Substitutions in a nanobody against an I42 family protease inhibitor

The nanobody covers a surface built mainly from strands and loops on its target, a protease inhibitor I42 family protein from Enterobacterales. This surface offers exposed strand backbone, aromatic and aliphatic side chains, and acidic residues.

Target sequence: MAIVKMMMSGLLMVIATSAGASEKVKNIEAKQGQEVSFSVESNPSTGYEWMIKSLPDELIFVSSYYEQSSECKKRSVGCSGKETFNFIAQKSGKGELKLIHGRVFDESSWEETTVKIDIR

Starting nanobody sequence: ELQLVESGGGLVQAGGSLTVSCAASGRTSGIIAMGWSRQAPGKERELVAGIESDGSTKYADTVKGRFTISRDNAKNTLYLQMNSLKPEDTAMYYCAALSLSGGGSKFLYWGQGTQVTVSG

Backbone model:
Amino acid sequence: MAIVKMMMSGLLMVIATSAGASEKVKNIEAKQGQEVSFSVESNPSTGYEWMIKSLPDELIFVSSYYEQSSECKKRSVGCSGKETFNFIAQKSGKGELKLIHGRVFDESSWEETTVKIDIR
Amino acid sequence: ELQLVESGGGLVQAGGSLTVSCAASGRTSGIIAMGWSRQAPGKERELVAGIESDGSTKYADTVKGRFTISRDNAKNTLYLQMNSLKPEDTAMYYCAALSLSGGGSKFLYWGQGTQVTVSG
Repeated sequence: MAIVKMMMSGLLMVIATSAGASEKVKNIEAKQGQEVSFSVESNPSTGYEWMIKSLPDELIFVSSYYEQSSECKKRSVGCSGKETFNFIAQKSGKGELKLIHGRVFDESSWEETTVKIDIR
Repeated sequence: ELQLVESGGGLVQAGGSLTVSCAASGRTSGIIAMGWSRQAPGKERELVAGIESDGSTKYADTVKGRFTISRDNAKNTLYLQMNSLKPEDTAMYYCAALSLSGGGSKFLYWGQGTQVTVSG
């Protein structure tokens, strides 16, 4: 049926990103002593989790938390939200924070995100 | 800070057996999962076996029935017993741990690996 056809396009994109061959990059600048925060799209109902792969010396991890979107609270089930990560810039320098989004016991699902940090 | 150190790798004949070990030290109280991944030359890293804090296990199809993962909580040591080894099992074997921080994020730690070479 038509559903079988859909799948090649969407499935190929998912497979290409899930193999860990592609990498997302973000850039953040801050001053020493400043709070550093950013958010990423998150939908924990899918079983996908955000994991910190490496934390550069320039950052101290403070906390992270998930928030559903306000649209989700009205009528939706299993919808997406965002996860916010909070750090303190503890020293000047350039570093890389690396994150993985994926299922913990399925490395083929892992997608790496690099956050390039420049602390003055 | 959690540190992971693998040992016990070496050269073994096809059909033989070998146990590799991973000693965890430092902040071990937050560990919620541990596992073994392997990487052969020219190939992607793949999960071999995983174990959660509740003792539940998962194995790659390629090793199921031949490999056994176990953990000695008193020694904070993870083991992989490998039986009926094949040349295709030749790889660098990496210990991994997922640790839950007090701030809500999950941190992924890796060891430096131990080489297993299966000849014959």

Numbering is sequential along each chain and follows no antibody scheme. All structures here are models, and the effects on binding are predicted from them rather than measured.

In the starting design, which is the first lead, CDR3 forms backbone hydrogen bonds with target I52 and S64. Side chains from CDR1, CDR2 and the framework gather around target F105.

1. Q: How does F107L in CDR3 change affinity for the target? A: It is predicted to lower it sharply. Binder F107 rests against target I52 and F61, and with leucine the model finds no reliable bound arrangement. The smaller side chain probably covers this hydrophobic patch less well.

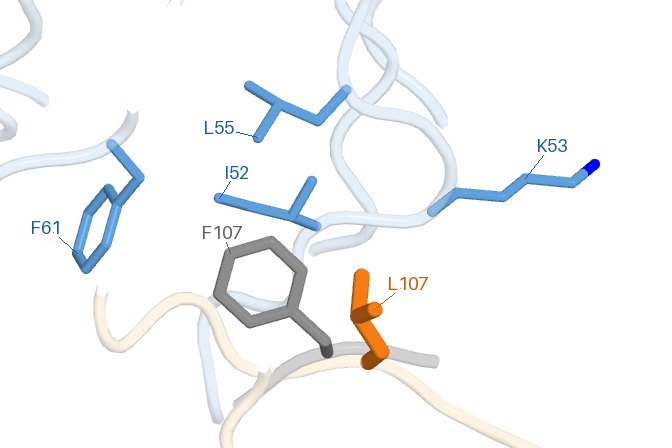
F107L beside target I52, K53, L55 and F61, with the old side chain gray, the new one orange and target residues blue. Each close-up shows one of several predicted models, with close polar atoms joined by dashes; a bond that most other predictions lack is treated as absent in the text.

2. Q: Is I51L in CDR2 with S105N in CDR3 favourable or unfavourable for binding? A: Strongly unfavourable, by prediction. Binder I51 only grazes target F105, while S105 sits against target I52 and F61 and hydrogen-bonds to S64. The variant cannot be placed with confidence. Asparagine may crowd its site, but the two effects cannot be separated.

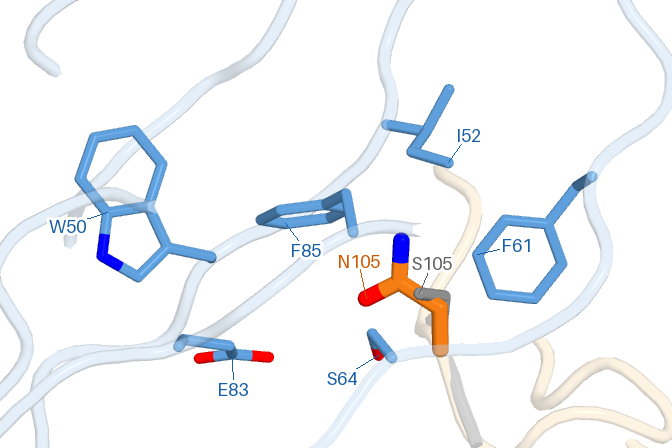
S105N among target W50, I52, F61 and S64.

3. Q: Is the G103D variant predicted to be the better binder? A: No, it is predicted to be far worse. The backbone of G103 in CDR3 bonds to that of target S64, and aspartate leaves no dependable complex. The loop may need glycine's flexibility to make this bond.

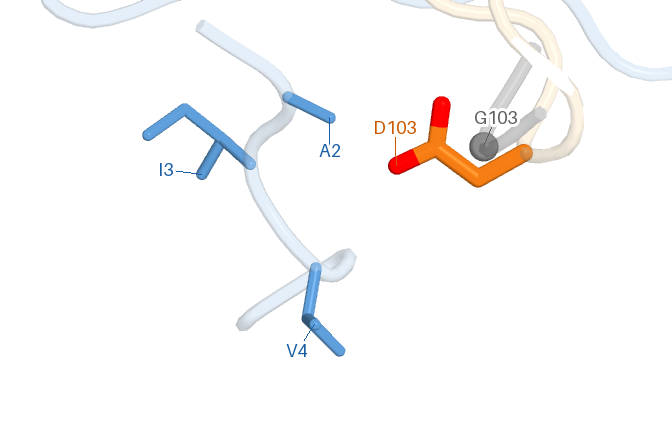
G103D with target A2, I3 and V4, the old binder overlaid on the new pose.

4. Q: How does K106Y in CDR3 fare against the current lead? A: It is expected to fare worse. Binder K106 forms a salt bridge with target E49 and a backbone hydrogen bond with I52. The variant's placement is uncertain, plausibly because tyrosine lacks the charge to pair with glutamate.

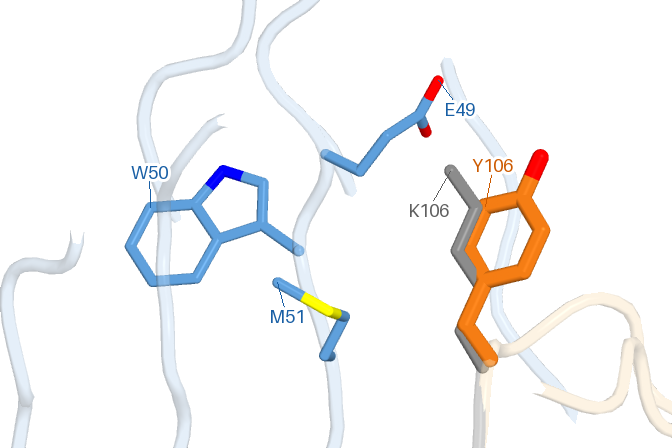
K106Y with target E49, W50 and M51, the old binder overlaid on the new pose.

5. Q: A design with G50L in CDR2 and G103A binds about as well as the current lead. True or false? A: False; it is predicted to bind worse. Binder G50 brushes target F105 and G103 bonds to target S64, but the new contacts cannot be trusted. This fits a preference for glycine at 103, though either substitution could be responsible.

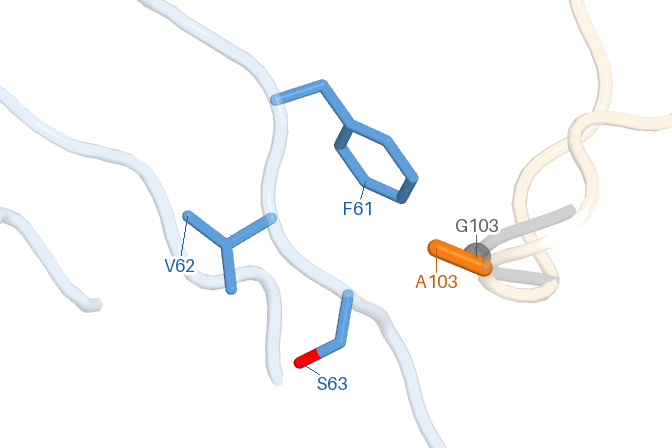
G103A beside target F61, V62 and S63.

6. Q: How do G50Y and the CDR3 substitution S101V together change affinity? A: They are predicted to lower it. Binder G50 and S101 lightly touch target F105 and F61, respectively, and the variant has no convincing binding mode. Such faint contacts do not explain the loss.

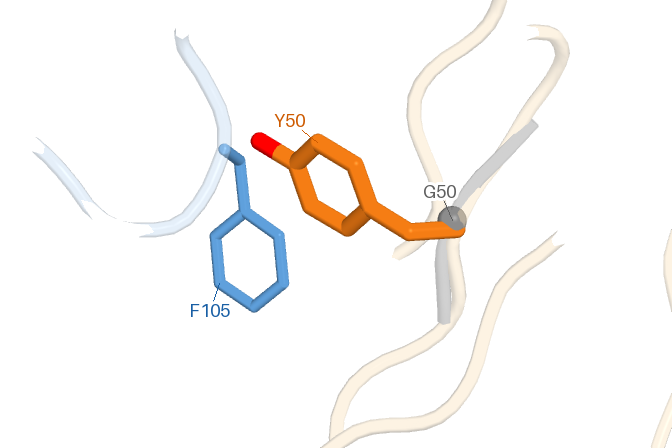
G50Y with target F105, the old binder overlaid on the new pose.

7. Q: Is A33F in CDR1 with G50I favourable or unfavourable? A: Very unfavourable in the model. Binder A33 lies against target F105 with G50 close by, and enlarging both leaves the complex poorly defined. Together they may fill space that the target's ring needs.

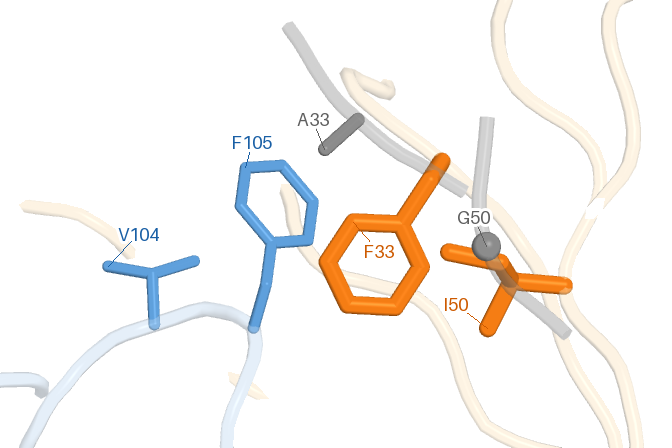
A33F and G50I beside target V104 and F105.

8. Q: Is the S105W variant predicted to bind better? A: No, it is predicted to bind much worse. Serine fits against target I52 and F61 while bonding to S64, whereas tryptophan yields no credible placement. Its rings are probably too large for the gap.

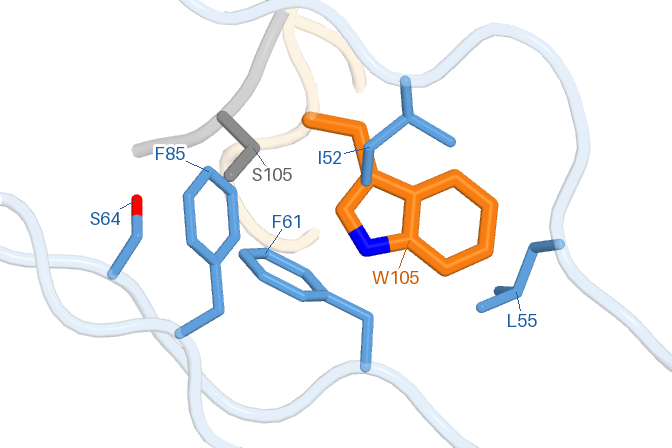
S105W among target I52, L55, F61 and S64.

9. Q: How does S105M compare with the current lead? A: It is predicted to fare worse. Methionine might suit the hydrophobic target I52 and F61, but it lacks the hydroxyl that bonds to S64, and no reliable complex emerges. Even a flexible side chain may take up too much room.

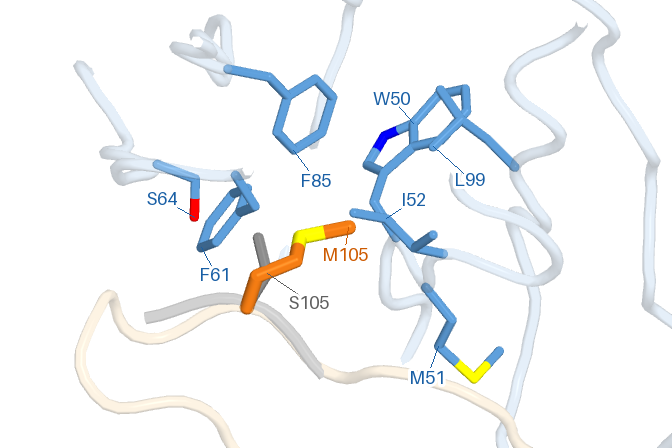
S105M among target W50, I52, F61 and S64.

10. Q: The S105G variant and the current lead bind about equally. True or false? A: False; the variant is predicted to bind far better and becomes the current lead. Glycine gives up the hydrogen bond to target S64 and the packing against I52, and only skims F61 and S64. Since every larger residue tried here accompanies a loss, glycine may relieve crowding or let CDR3 bend more comfortably.

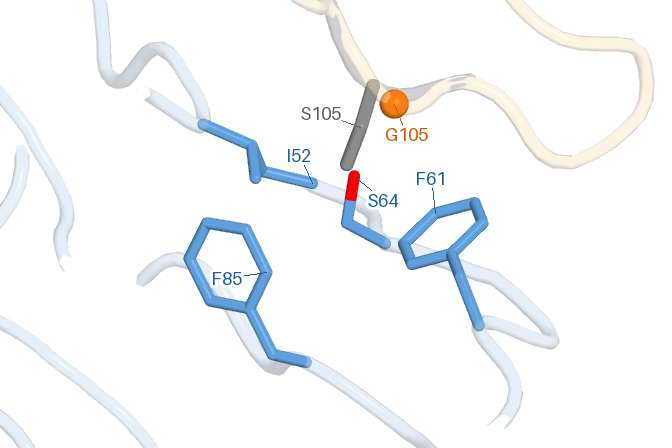
S105G beside target I52, F61, S64 and F85.

11. Q: How does adding G50K and the CDR3 substitution G102E change affinity? A: Predicted affinity rises, and both join S105G in the current lead. Binder K50 presses on target F105, presumably through its long hydrocarbon stem, while position 102 makes no lasting contact before or after. Binder R45 gains a salt bridge to target E107, and binder A96 and L98 now reach F105. In exchange, binder S37 and L47 lose their hydrogen bonds to E107, and binder E52 leaves F105. Neither substitution can be credited alone.

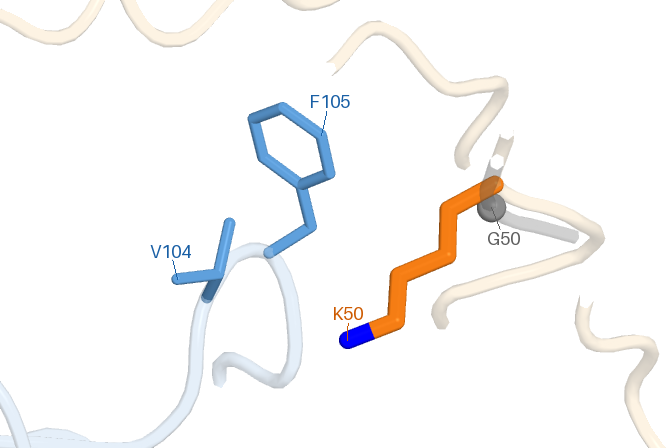
G50K beside target V104 and F105.

12. Q: Is L98W in CDR3 favourable or unfavourable? A: It is computed to be highly unfavourable. Leucine nestles among target M51, V104 and F105, while the tryptophan variant has no trustworthy pose. This hydrophobic site probably lacks room for the larger side chain.

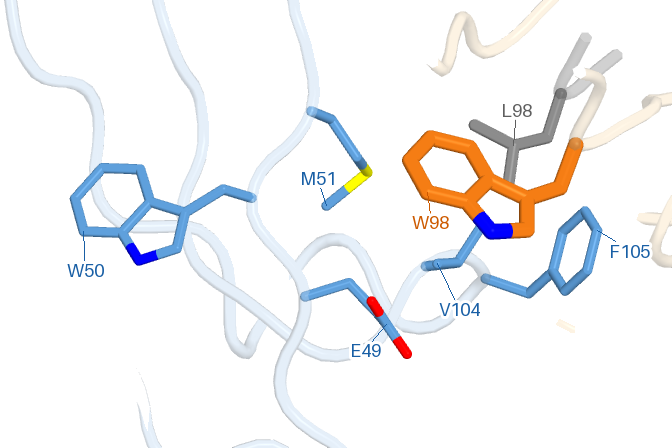
L98W beside target M51, V104 and F105.

13. Q: Is a design with S101D and L108Q, both in CDR3, predicted to be the better binder? A: No, it is predicted to be far worse. Position 101 still meets target F61. Binder Q108 keeps leucine's backbone bond to target I52 and its contacts with target M51 and W110, but loses K53, I100 and F105. Binder F107 also loses target L55, and binder W110 loses target E107. Polar groups on hydrophobic surfaces are a likely cost at either position.

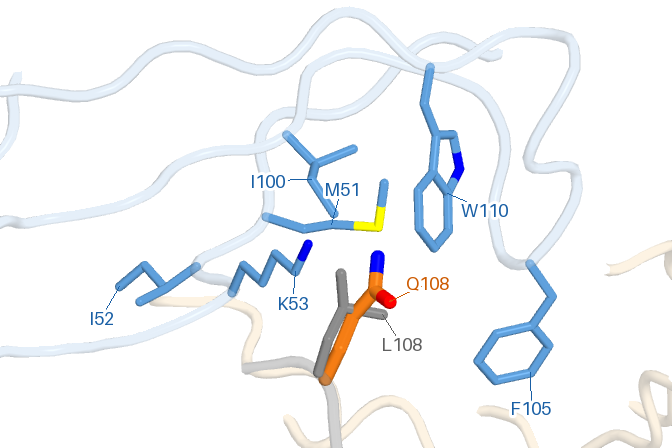
L108Q among target M51, K53, I100, F105 and W110.

14. Q: How does L108Y fare against the current lead? A: It fares worse in the prediction. Tyrosine retains the backbone bond and most of leucine's contacts but loses target K53, while binder L98 parts from target F105. The ring may fit less neatly than leucine's branched chain.

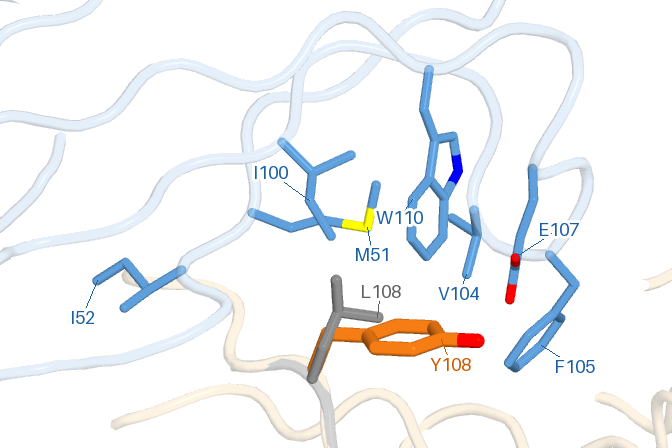
L108Y among target M51, I100, F105 and W110.

15. Q: G35Y in CDR1 leaves binding about the same. True or false? A: False; modelled binding is much weaker. Glycine just brushes target F105, whereas tyrosine leans on target V104. Binder A33 and A96 lose F105, and the salt bridge from binder R45 to target E107 breaks. The added bulk seems to displace the target's loop.

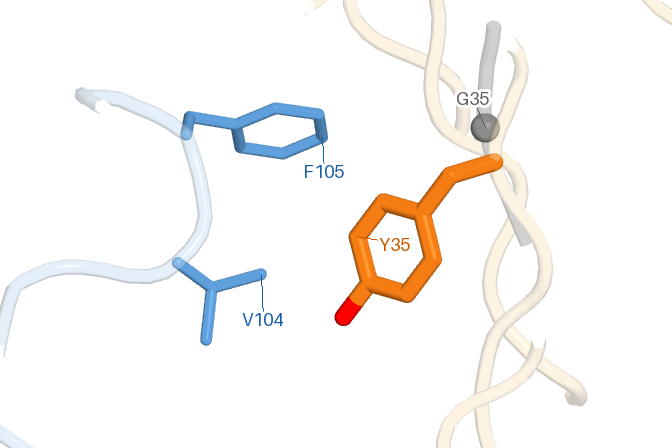
G35Y beside target V104 and F105.

16. Q: How does G104T in CDR3 change affinity? A: It is expected to lower it greatly. Glycine grazes target F61 and S64, and threonine touches target I52, L55 and F61 just as lightly. These contacts do not explain the drop, though a branched residue may restrict the loop's shape.

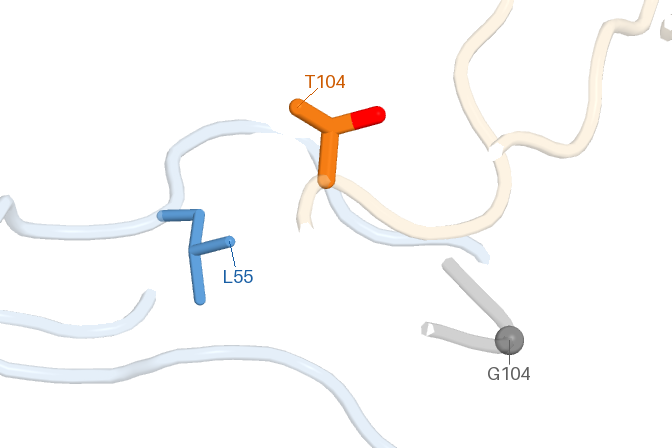
G104T with target L55, the old binder overlaid on the new pose.

17. Q: Is G35V favourable or unfavourable for binding? A: The prediction is strongly unfavourable. Valine makes fuller contact with target F105 than glycine does, but binder A33, L47 and K50 all lose that residue. As with tyrosine, a side chain here appears to keep the ring out of its pocket.

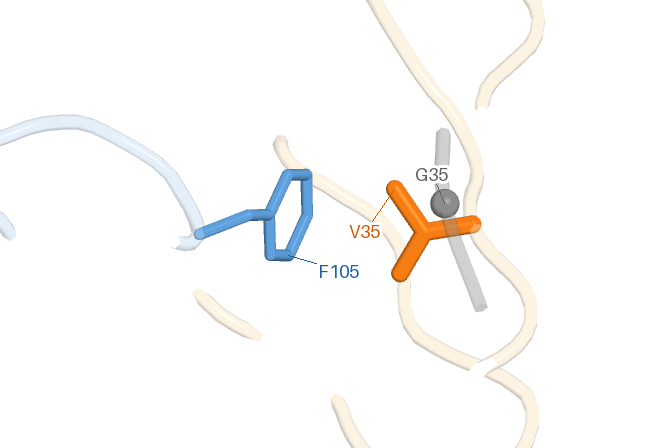
G35V beside target F105.

18. Q: Is the F107W variant predicted to be the better binder? A: No, it is predicted to be far worse. Tryptophan meets the same target I52, L55 and F61, and binder L108 loses target K53, which hardly accounts for so large a drop. Taken with F107L, this suggests a site matched to phenylalanine's size and shape.

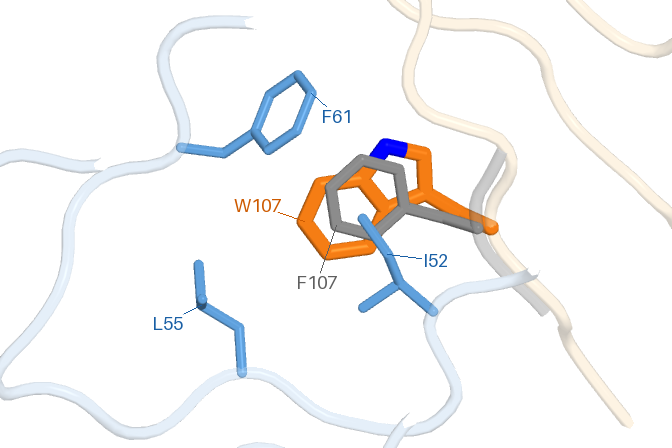
F107W beside target I52, L55 and F61.

The best design overall is design 11, which carries G50K, G102E and S105G and is predicted to bind far better than the start.

Final sequence: ELQLVESGGGLVQAGGSLTVSCAASGRTSGIIAMGWSRQAPGKERELVAKIESDGSTKYADTVKGRFTISRDNAKNTLYLQMNSLKPEDTAMYYCAALSLSEGGGKFLYWGQGTQVTVSG

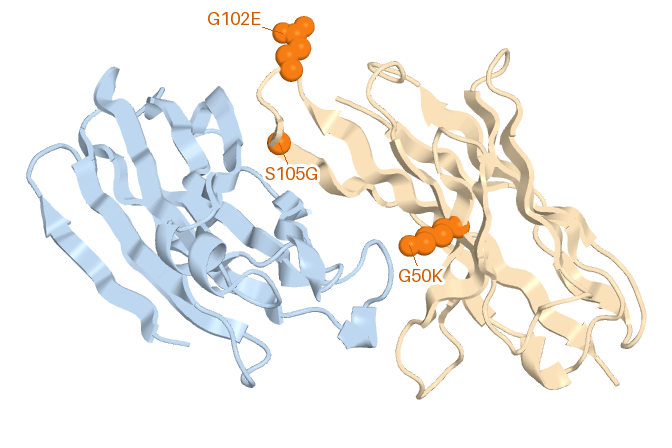
The final complex, with the target pale blue, the binder pale orange and side chains that differ from the start as orange spheres.

What does this target want from a binder? The predictions favour a CDR3 that bonds backbone to backbone with target I52 and S64, with glycines at binder positions 103, 104 and 105. They favour lysine at 106 opposite target E49, phenylalanine at 107 over target I52, L55 and F61, and leucines at 98 and 108 against the patch around target M51.

Target F105 is best accommodated among binder A33, L47, K50, A96, L98 and L108, with G35 leaving it room and R45 pairing with target E107. Binder K50 and E102 are supported only as a pair. The predictions argue against adding side chains at 35 or 103 to 105, enlarging 98 or 108, resizing 107, removing the charge at 106, or making 101 and 108 more polar together.